Nanobody mutants against ribosomal protein uL23

The target is the bacterial large ribosomal subunit protein uL23.

Target sequence: MNAYQIVLRPWVTEKATALNEQHTYVFEVATEANKIEIRAAIEELFDVRVARVTTVNVKGKYKRRRTRTGIIQSVGKTRKKAYIRLTADSKPIELFEGA

Starting nanobody, numbered sequentially along the chain: EVQLVESGGGLVQPGGSLTLSCAASGSTENIFIMAWYRQAPGKKRELVAGIWHSGWTEYMDSVKGRFTISRDNAKNSVYLQMNSLRAEDTAVYYCAASSGGRFRSGMEYWGQGTLVTVSS

Every structure and binding outcome described here is predicted by computation rather than measured.

Q: What happens if we change the binder's phenylalanine 32 to glutamate, in CDR1?

A: Predicted affinity falls sharply, so the starting sequence remains the working design. Phe32 rests against the target's helical residues Tyr4 and Leu45, and the mutant cannot be placed reliably on the target. A charged carboxylate probably suits this hydrophobic patch poorly.

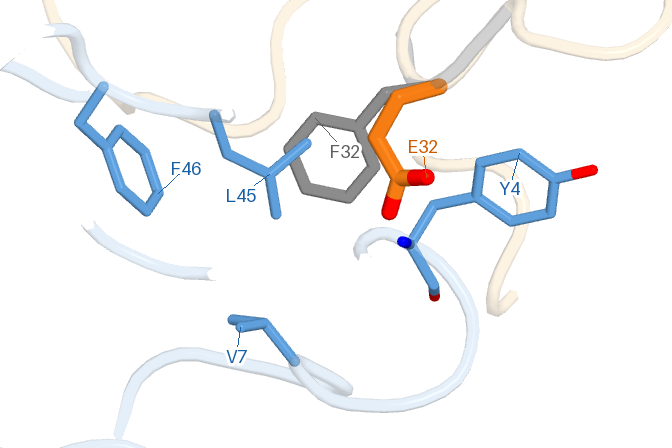
Phenylalanine 32 to glutamate, laid onto the earlier pose, with the old side chain gray, the new one orange, and target Tyr4, Val7, Leu45 and Phe46 blue. In every panel, a dashed line is a polar contact in that particular model; the description keeps to bonds found in a majority of the models.

Q: How about threonine 57 to alanine in CDR2, together with arginine 102 to asparagine in CDR3?

A: Predicted binding is stronger, and both changes are kept. Neither residue at 57 makes a steady contact, nor does Arg102. Asn102, however, lies against target Phe46 and Glu94 and hydrogen-bonds to their backbones, while binder Trp52 gains contact with target Val7 and Phe46. The short amide is the likelier contributor, though this mutant does not separate the changes.

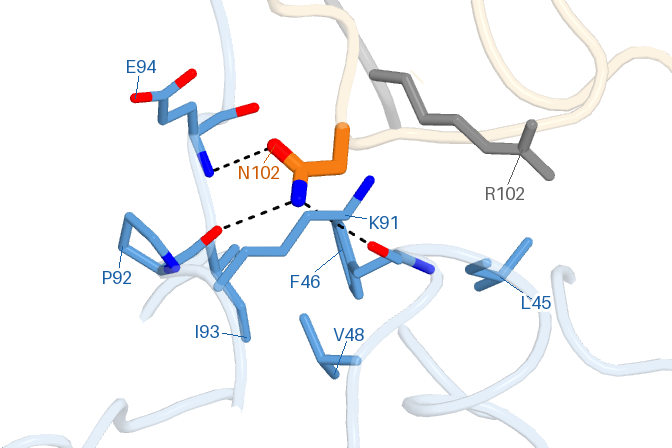
Arginine 102 to asparagine, near target Phe46, Pro92 and Glu94.

Q: What does glycine 101 to methionine do in CDR3?

A: Predicted affinity is about the same, and glycine stays. Met101 preserves the backbone hydrogen bond to target Leu45 and adds packing against Phe46 and Leu95. Meanwhile, target Glu94 loses its hydrogen bond from binder Asn102 and its contact with Arg104, so gains and losses may cancel.

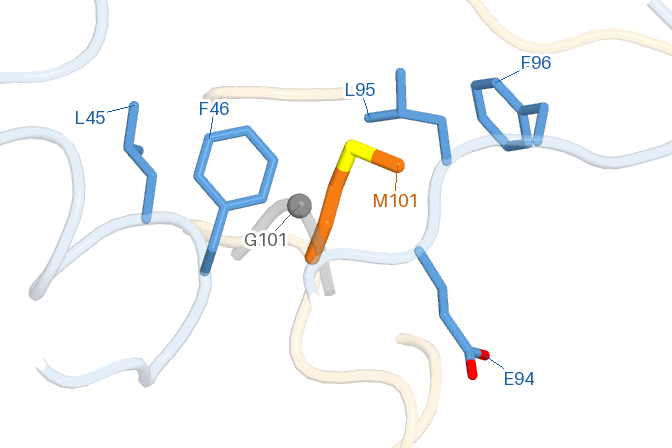
Glycine 101 to methionine, near target Leu45, Phe46 and Leu95.

Q: Suppose we change isoleucine 33 to lysine in CDR1 and asparagine 102 to valine?

A: The pair is predicted to be harmless, but is not adopted. Position 33 trades packing on target Phe96 for a hydrogen bond to the Leu95 backbone. Val102 lacks the amide's hydrogen bonds and only grazes target Glu44. The binder also shifts, losing other CDR3 contacts, including the bond from Gly101 to target Leu45. The contacts do not clearly explain why these losses are tolerated.

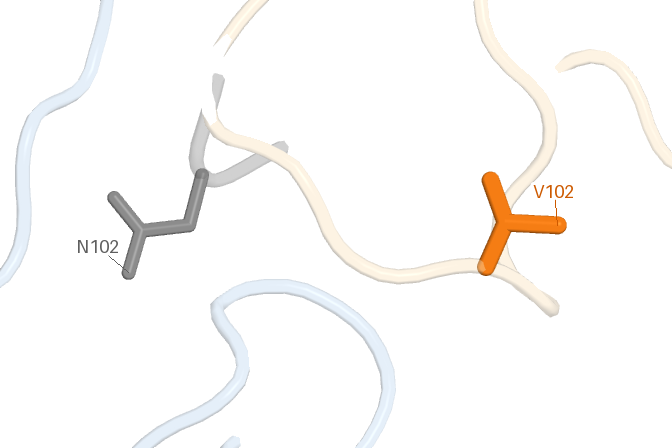
Asparagine 102 to valine, with the old binder laid onto the new pose.

Q: And serine 99 to leucine, in CDR3?

A: The predicted effect is neutral, so serine remains. Either residue only brushes target Leu45, and the added hydrophobic bulk apparently finds little to cover.

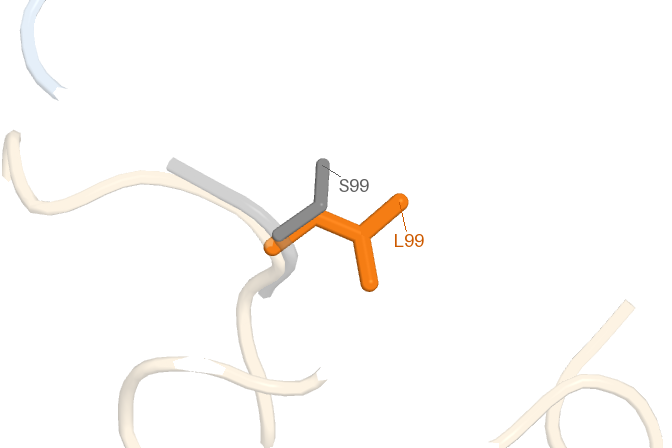
Serine 99 to leucine, with no target residue close enough to draw.

Q: What follows from isoleucine 33 to valine, combined with tryptophan 56 to glycine in CDR2?

A: Predicted binding is much weaker, and neither change is kept. In the working design, Ile33 touches target Phe96, while Trp56 spans target Arg9, Pro10 and Phe96. The mutant has no dependable pose. Losing a whole indole ring seems more serious than trimming isoleucine, but both happen at once here.

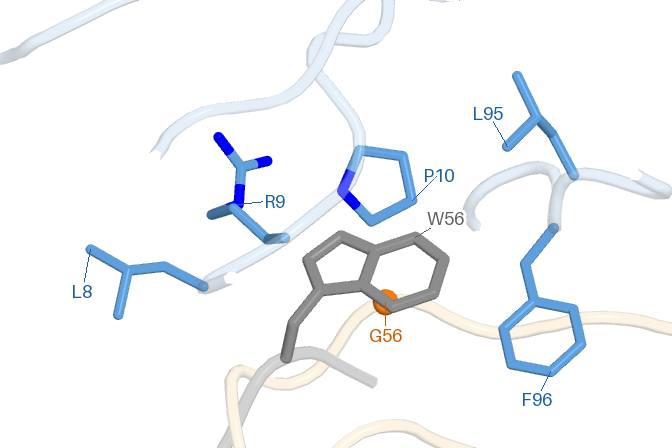
Tryptophan 56 to glycine, near target Arg9, Pro10 and Phe96.

Q: What about tryptophan 56 to glutamine, by itself?

A: This change is predicted to be very harmful, and Trp56 stays. Again the model finds no convincing placement. A flexible, polar glutamine presumably cannot replace the broad, flat face that tryptophan presents to target Arg9 and Pro10.

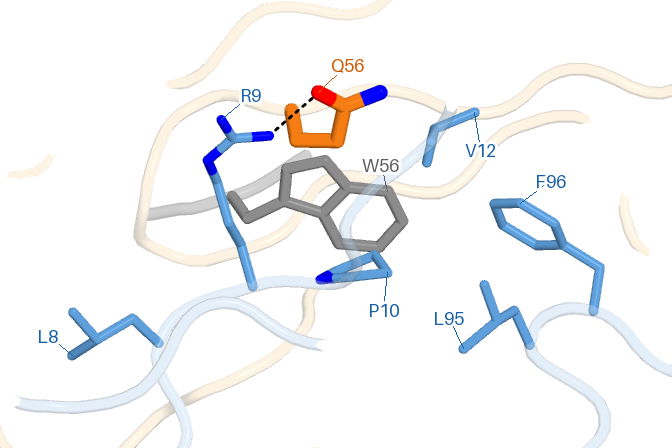
Tryptophan 56 to glutamine, near target Arg9, Pro10, Val12 and Phe96.

Q: How does a mutant fare with glutamate 58 to glutamine in CDR2 and arginine 104 to leucine in CDR3?

A: Predicted affinity rises, making this the working design. Gln58 touches target Phe96 as glutamate does. Where Arg104 meets only target Glu94, Leu104 also reaches Phe96 and Glu97, and binder Phe103 gains a backbone hydrogen bond with target Leu95. Uncharged side chains may sit more comfortably around the Phe96 ring, although neither change can take the credit alone.

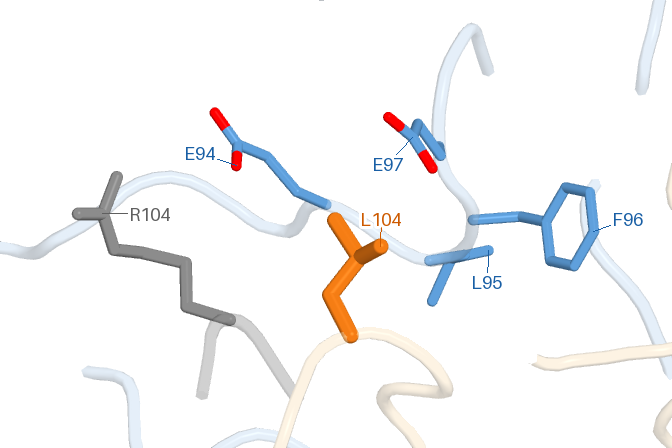
Arginine 104 to leucine, near target Glu94, Leu95, Phe96 and Glu97.

Q: What if we change tryptophan 52 to tyrosine, in CDR2?

A: Predicted affinity hardly moves, and tryptophan is retained. Trp52 contacts target Val7, Leu8, Arg9, Pro10, Phe27, Phe46 and Leu95, whereas Tyr52 keeps only Pro10. Some CDR3 contacts with target Glu94 and Leu95 also disappear. Gains elsewhere may compensate: binder Phe32 reaches target Val7, Trp56 reaches target Val12, and Asn102 bonds to the target's Phe46 backbone.

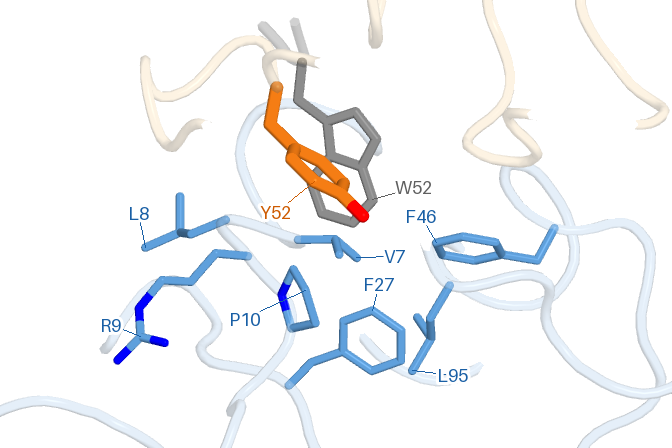
Tryptophan 52 to tyrosine, near target Val7, Pro10, Phe27, Phe46 and Leu95.

Q: Returning to position 58, what does glutamine 58 to tyrosine do?

A: Predicted affinity increases, and Tyr58 joins the working design. Its partner is still target Phe96, which an aromatic ring plausibly matches better than an amide does. Binder Phe32 and Asn102 also gain contacts with target Phe46, while framework Leu47 leaves target Phe96 and Phe103 leaves target Leu95. The benefit may therefore involve a wider adjustment.

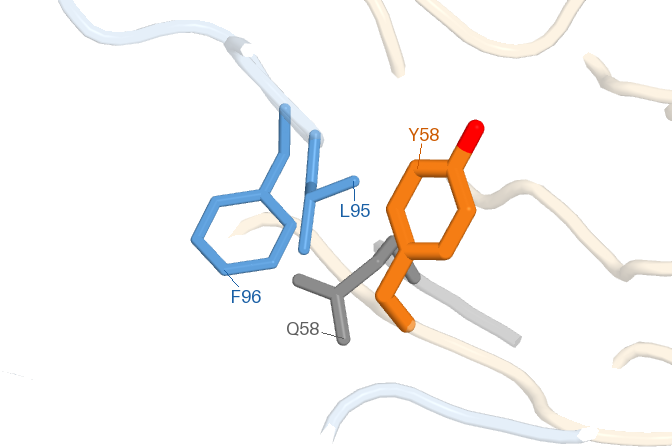
Glutamine 58 to tyrosine, beside target Leu95 and Phe96.

Q: What comes of phenylalanine 32 to methionine together with tryptophan 52 to serine?

A: The predicted effect is strongly negative, and the mutant is set aside. Phe32 covers target Tyr4, Leu45 and Phe46, and Trp52 covers the adjoining patch. Without the two rings, no trustworthy pose emerges. Lost hydrophobic packing is a reasonable explanation, but each change's share is unknown.

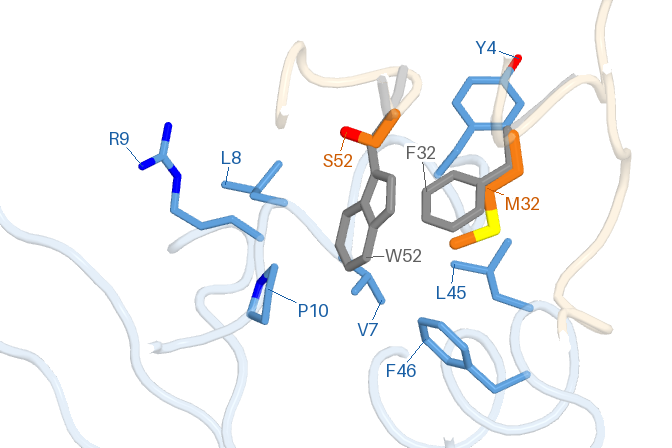
Tryptophan 52 to serine and phenylalanine 32 to methionine, laid onto the earlier pose near target Tyr4, Pro10, Leu45 and Phe46.

Q: Suppose we change leucine 104 to arginine, its starting identity?

A: Predicted binding is essentially unchanged, and leucine stays. Leu104 now lies against target Pro92 and Glu94, while arginine packs against Glu94 and forms a salt bridge with it. Either arrangement seems adequate, which cautions against crediting leucine for the earlier paired gain.

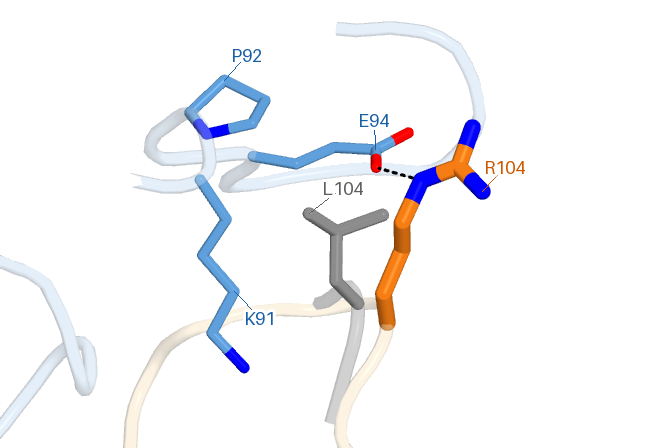
Leucine 104 to arginine, near target Lys91, Pro92 and Glu94.

Q: How about tryptophan 52 to tyrosine along with glycine 100 to serine in CDR3?

A: Predicted affinity decreases greatly, so both are dropped. Ser100 hydrogen-bonds to the backbone of target Leu45, which glycine only skims. But Tyr52 retains just Arg9 and Pro10 of its target patch, binder Phe32 loses target Phe46, and CDR3 loses hydrogen bonds to target Pro92 and Glu94. The new bond apparently cannot offset this.

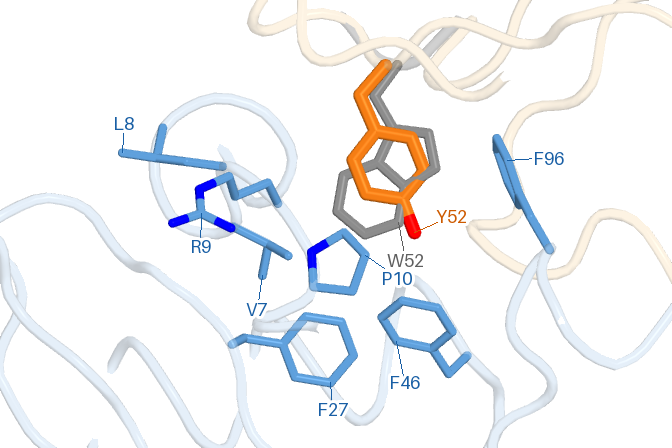
Tryptophan 52 to tyrosine in the double mutant, near target Arg9, Pro10, Phe27 and Phe46.

Q: And tryptophan 52 to tyrosine alone, in the present working design?

A: Predicted binding is far weaker even without Ser100, and Trp52 remains. Tyrosine gives up target Val7, Leu8, Phe27 and Phe46, and binder Phe32 again loses Phe46, though Phe103 gains target Leu95. The same change is neutral alongside Gln58, so its cost depends on context. Perhaps the Tyr58 design is less able to adjust around a smaller ring.

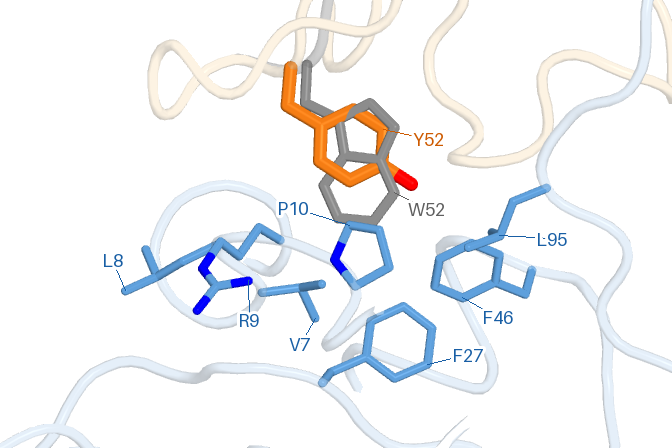
Tryptophan 52 to tyrosine alone, near target Val7, Leu8, Arg9, Pro10, Phe27 and Phe46.

Q: What do we expect from tryptophan 56 to alanine?

A: Predicted affinity falls steeply, leaving the working design as it is. The mutant's position on the target is uncertain. A methyl group is probably much too small to cover target Arg9 and Pro10 as the indole does.

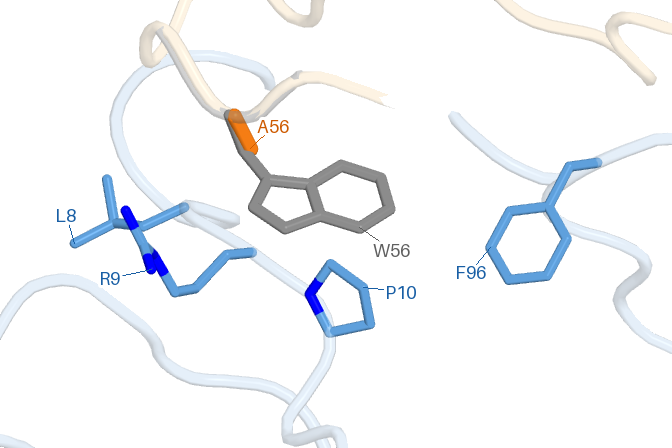
Tryptophan 56 to alanine, laid onto the earlier pose near target Arg9 and Pro10.

Q: What about tryptophan 56 to tyrosine with asparagine 102 to tyrosine?

A: Together they are predicted to be very harmful, and neither is carried forward. Tyr56 still meets target Arg9 and Pro10. Tyr102, though, only grazes target Glu44 and Leu45, forfeiting asparagine's hydrogen bonds to the backbones of Phe46, Pro92 and Glu94. Binder Trp52 and Phe103 lose contacts too. The bulk at 102 may matter, since the earlier mutant with valine is tolerated, but Tyr56 could also be responsible.

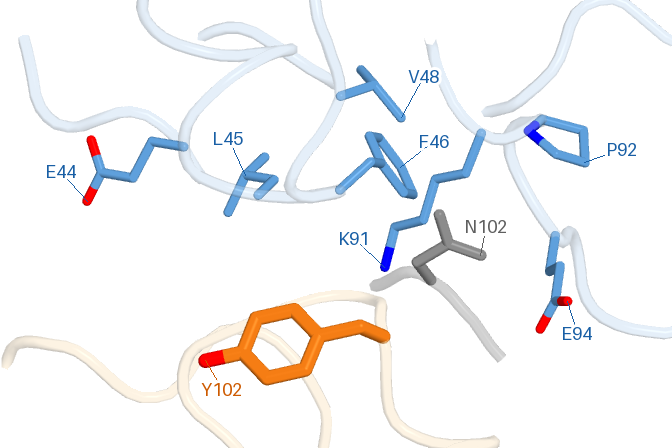
Asparagine 102 to tyrosine, near target Glu44, Leu45, Phe46, Pro92 and Glu94.

Q: What does glycine 101 to leucine do?

A: The predicted effect is large and negative, so glycine is kept. The backbone hydrogen bond to target Leu45 survives, while binder Phe32 loses target Phe46. These contacts hardly explain so large a drop. Branched leucine may fit less easily than flexible methionine, although the methionine result comes from a different working design.

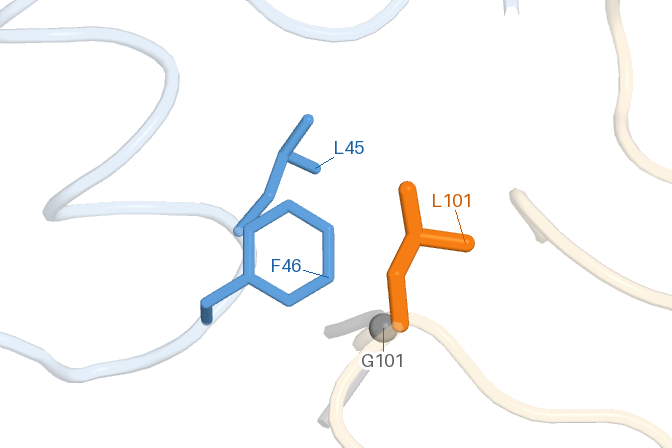
Glycine 101 to leucine, beside target Leu45 and Phe46.

The best design overall carries threonine 57 to alanine, glutamate 58 to tyrosine, arginine 102 to asparagine and arginine 104 to leucine. Its predicted binding is much stronger than that of the start, and its interface is modelled with confidence.

Final sequence: EVQLVESGGGLVQPGGSLTLSCAASGSTENIFIMAWYRQAPGKKRELVAGIWHSGWAYYMDSVKGRFTISRDNAKNSVYLQMNSLRAEDTAVYYCAASSGGNFLSGMEYWGQGTLVTVSS

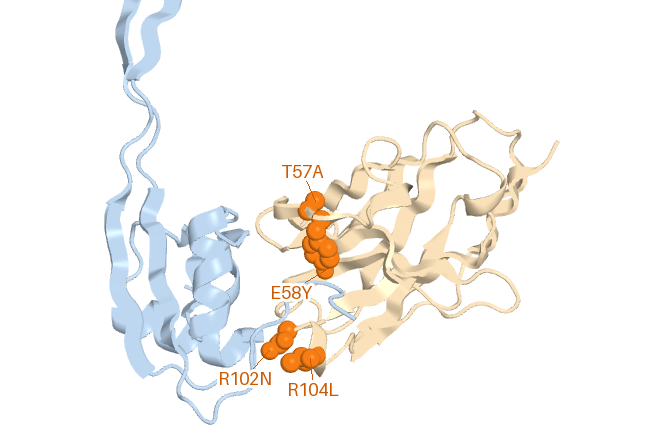
The whole final complex, with the target pale blue, the binder pale orange, and side chains that differ from the start as orange spheres.

For this target, the predictions favor a binder with an aromatic face: Phe32 against target Tyr4, Leu45 and Phe46, Trp52 across target Val7 to Pro10, Phe27 and Phe46, Trp56 over target Arg9 and Pro10, and Tyr58 against target Phe96. Of the changes kept, only Tyr58 shows a predicted gain on its own.

In CDR3, they favor hydrogen bonds to the target's backbone, from Gly101 to Leu45, from the small amide of Asn102 to Phe46, Pro92 and Glu94, and from Phe103 to Glu94. Binder position 104 accepts leucine or arginine, and position 99 serine or leucine.

The predictions argue against a negative charge at binder position 32, small or polar non-aromatic replacements for Trp56, and leucine at 101, and they cast doubt on a large ring at 102. They also favor keeping the full indole at 52, where tyrosine is tolerated in one design and very costly in another.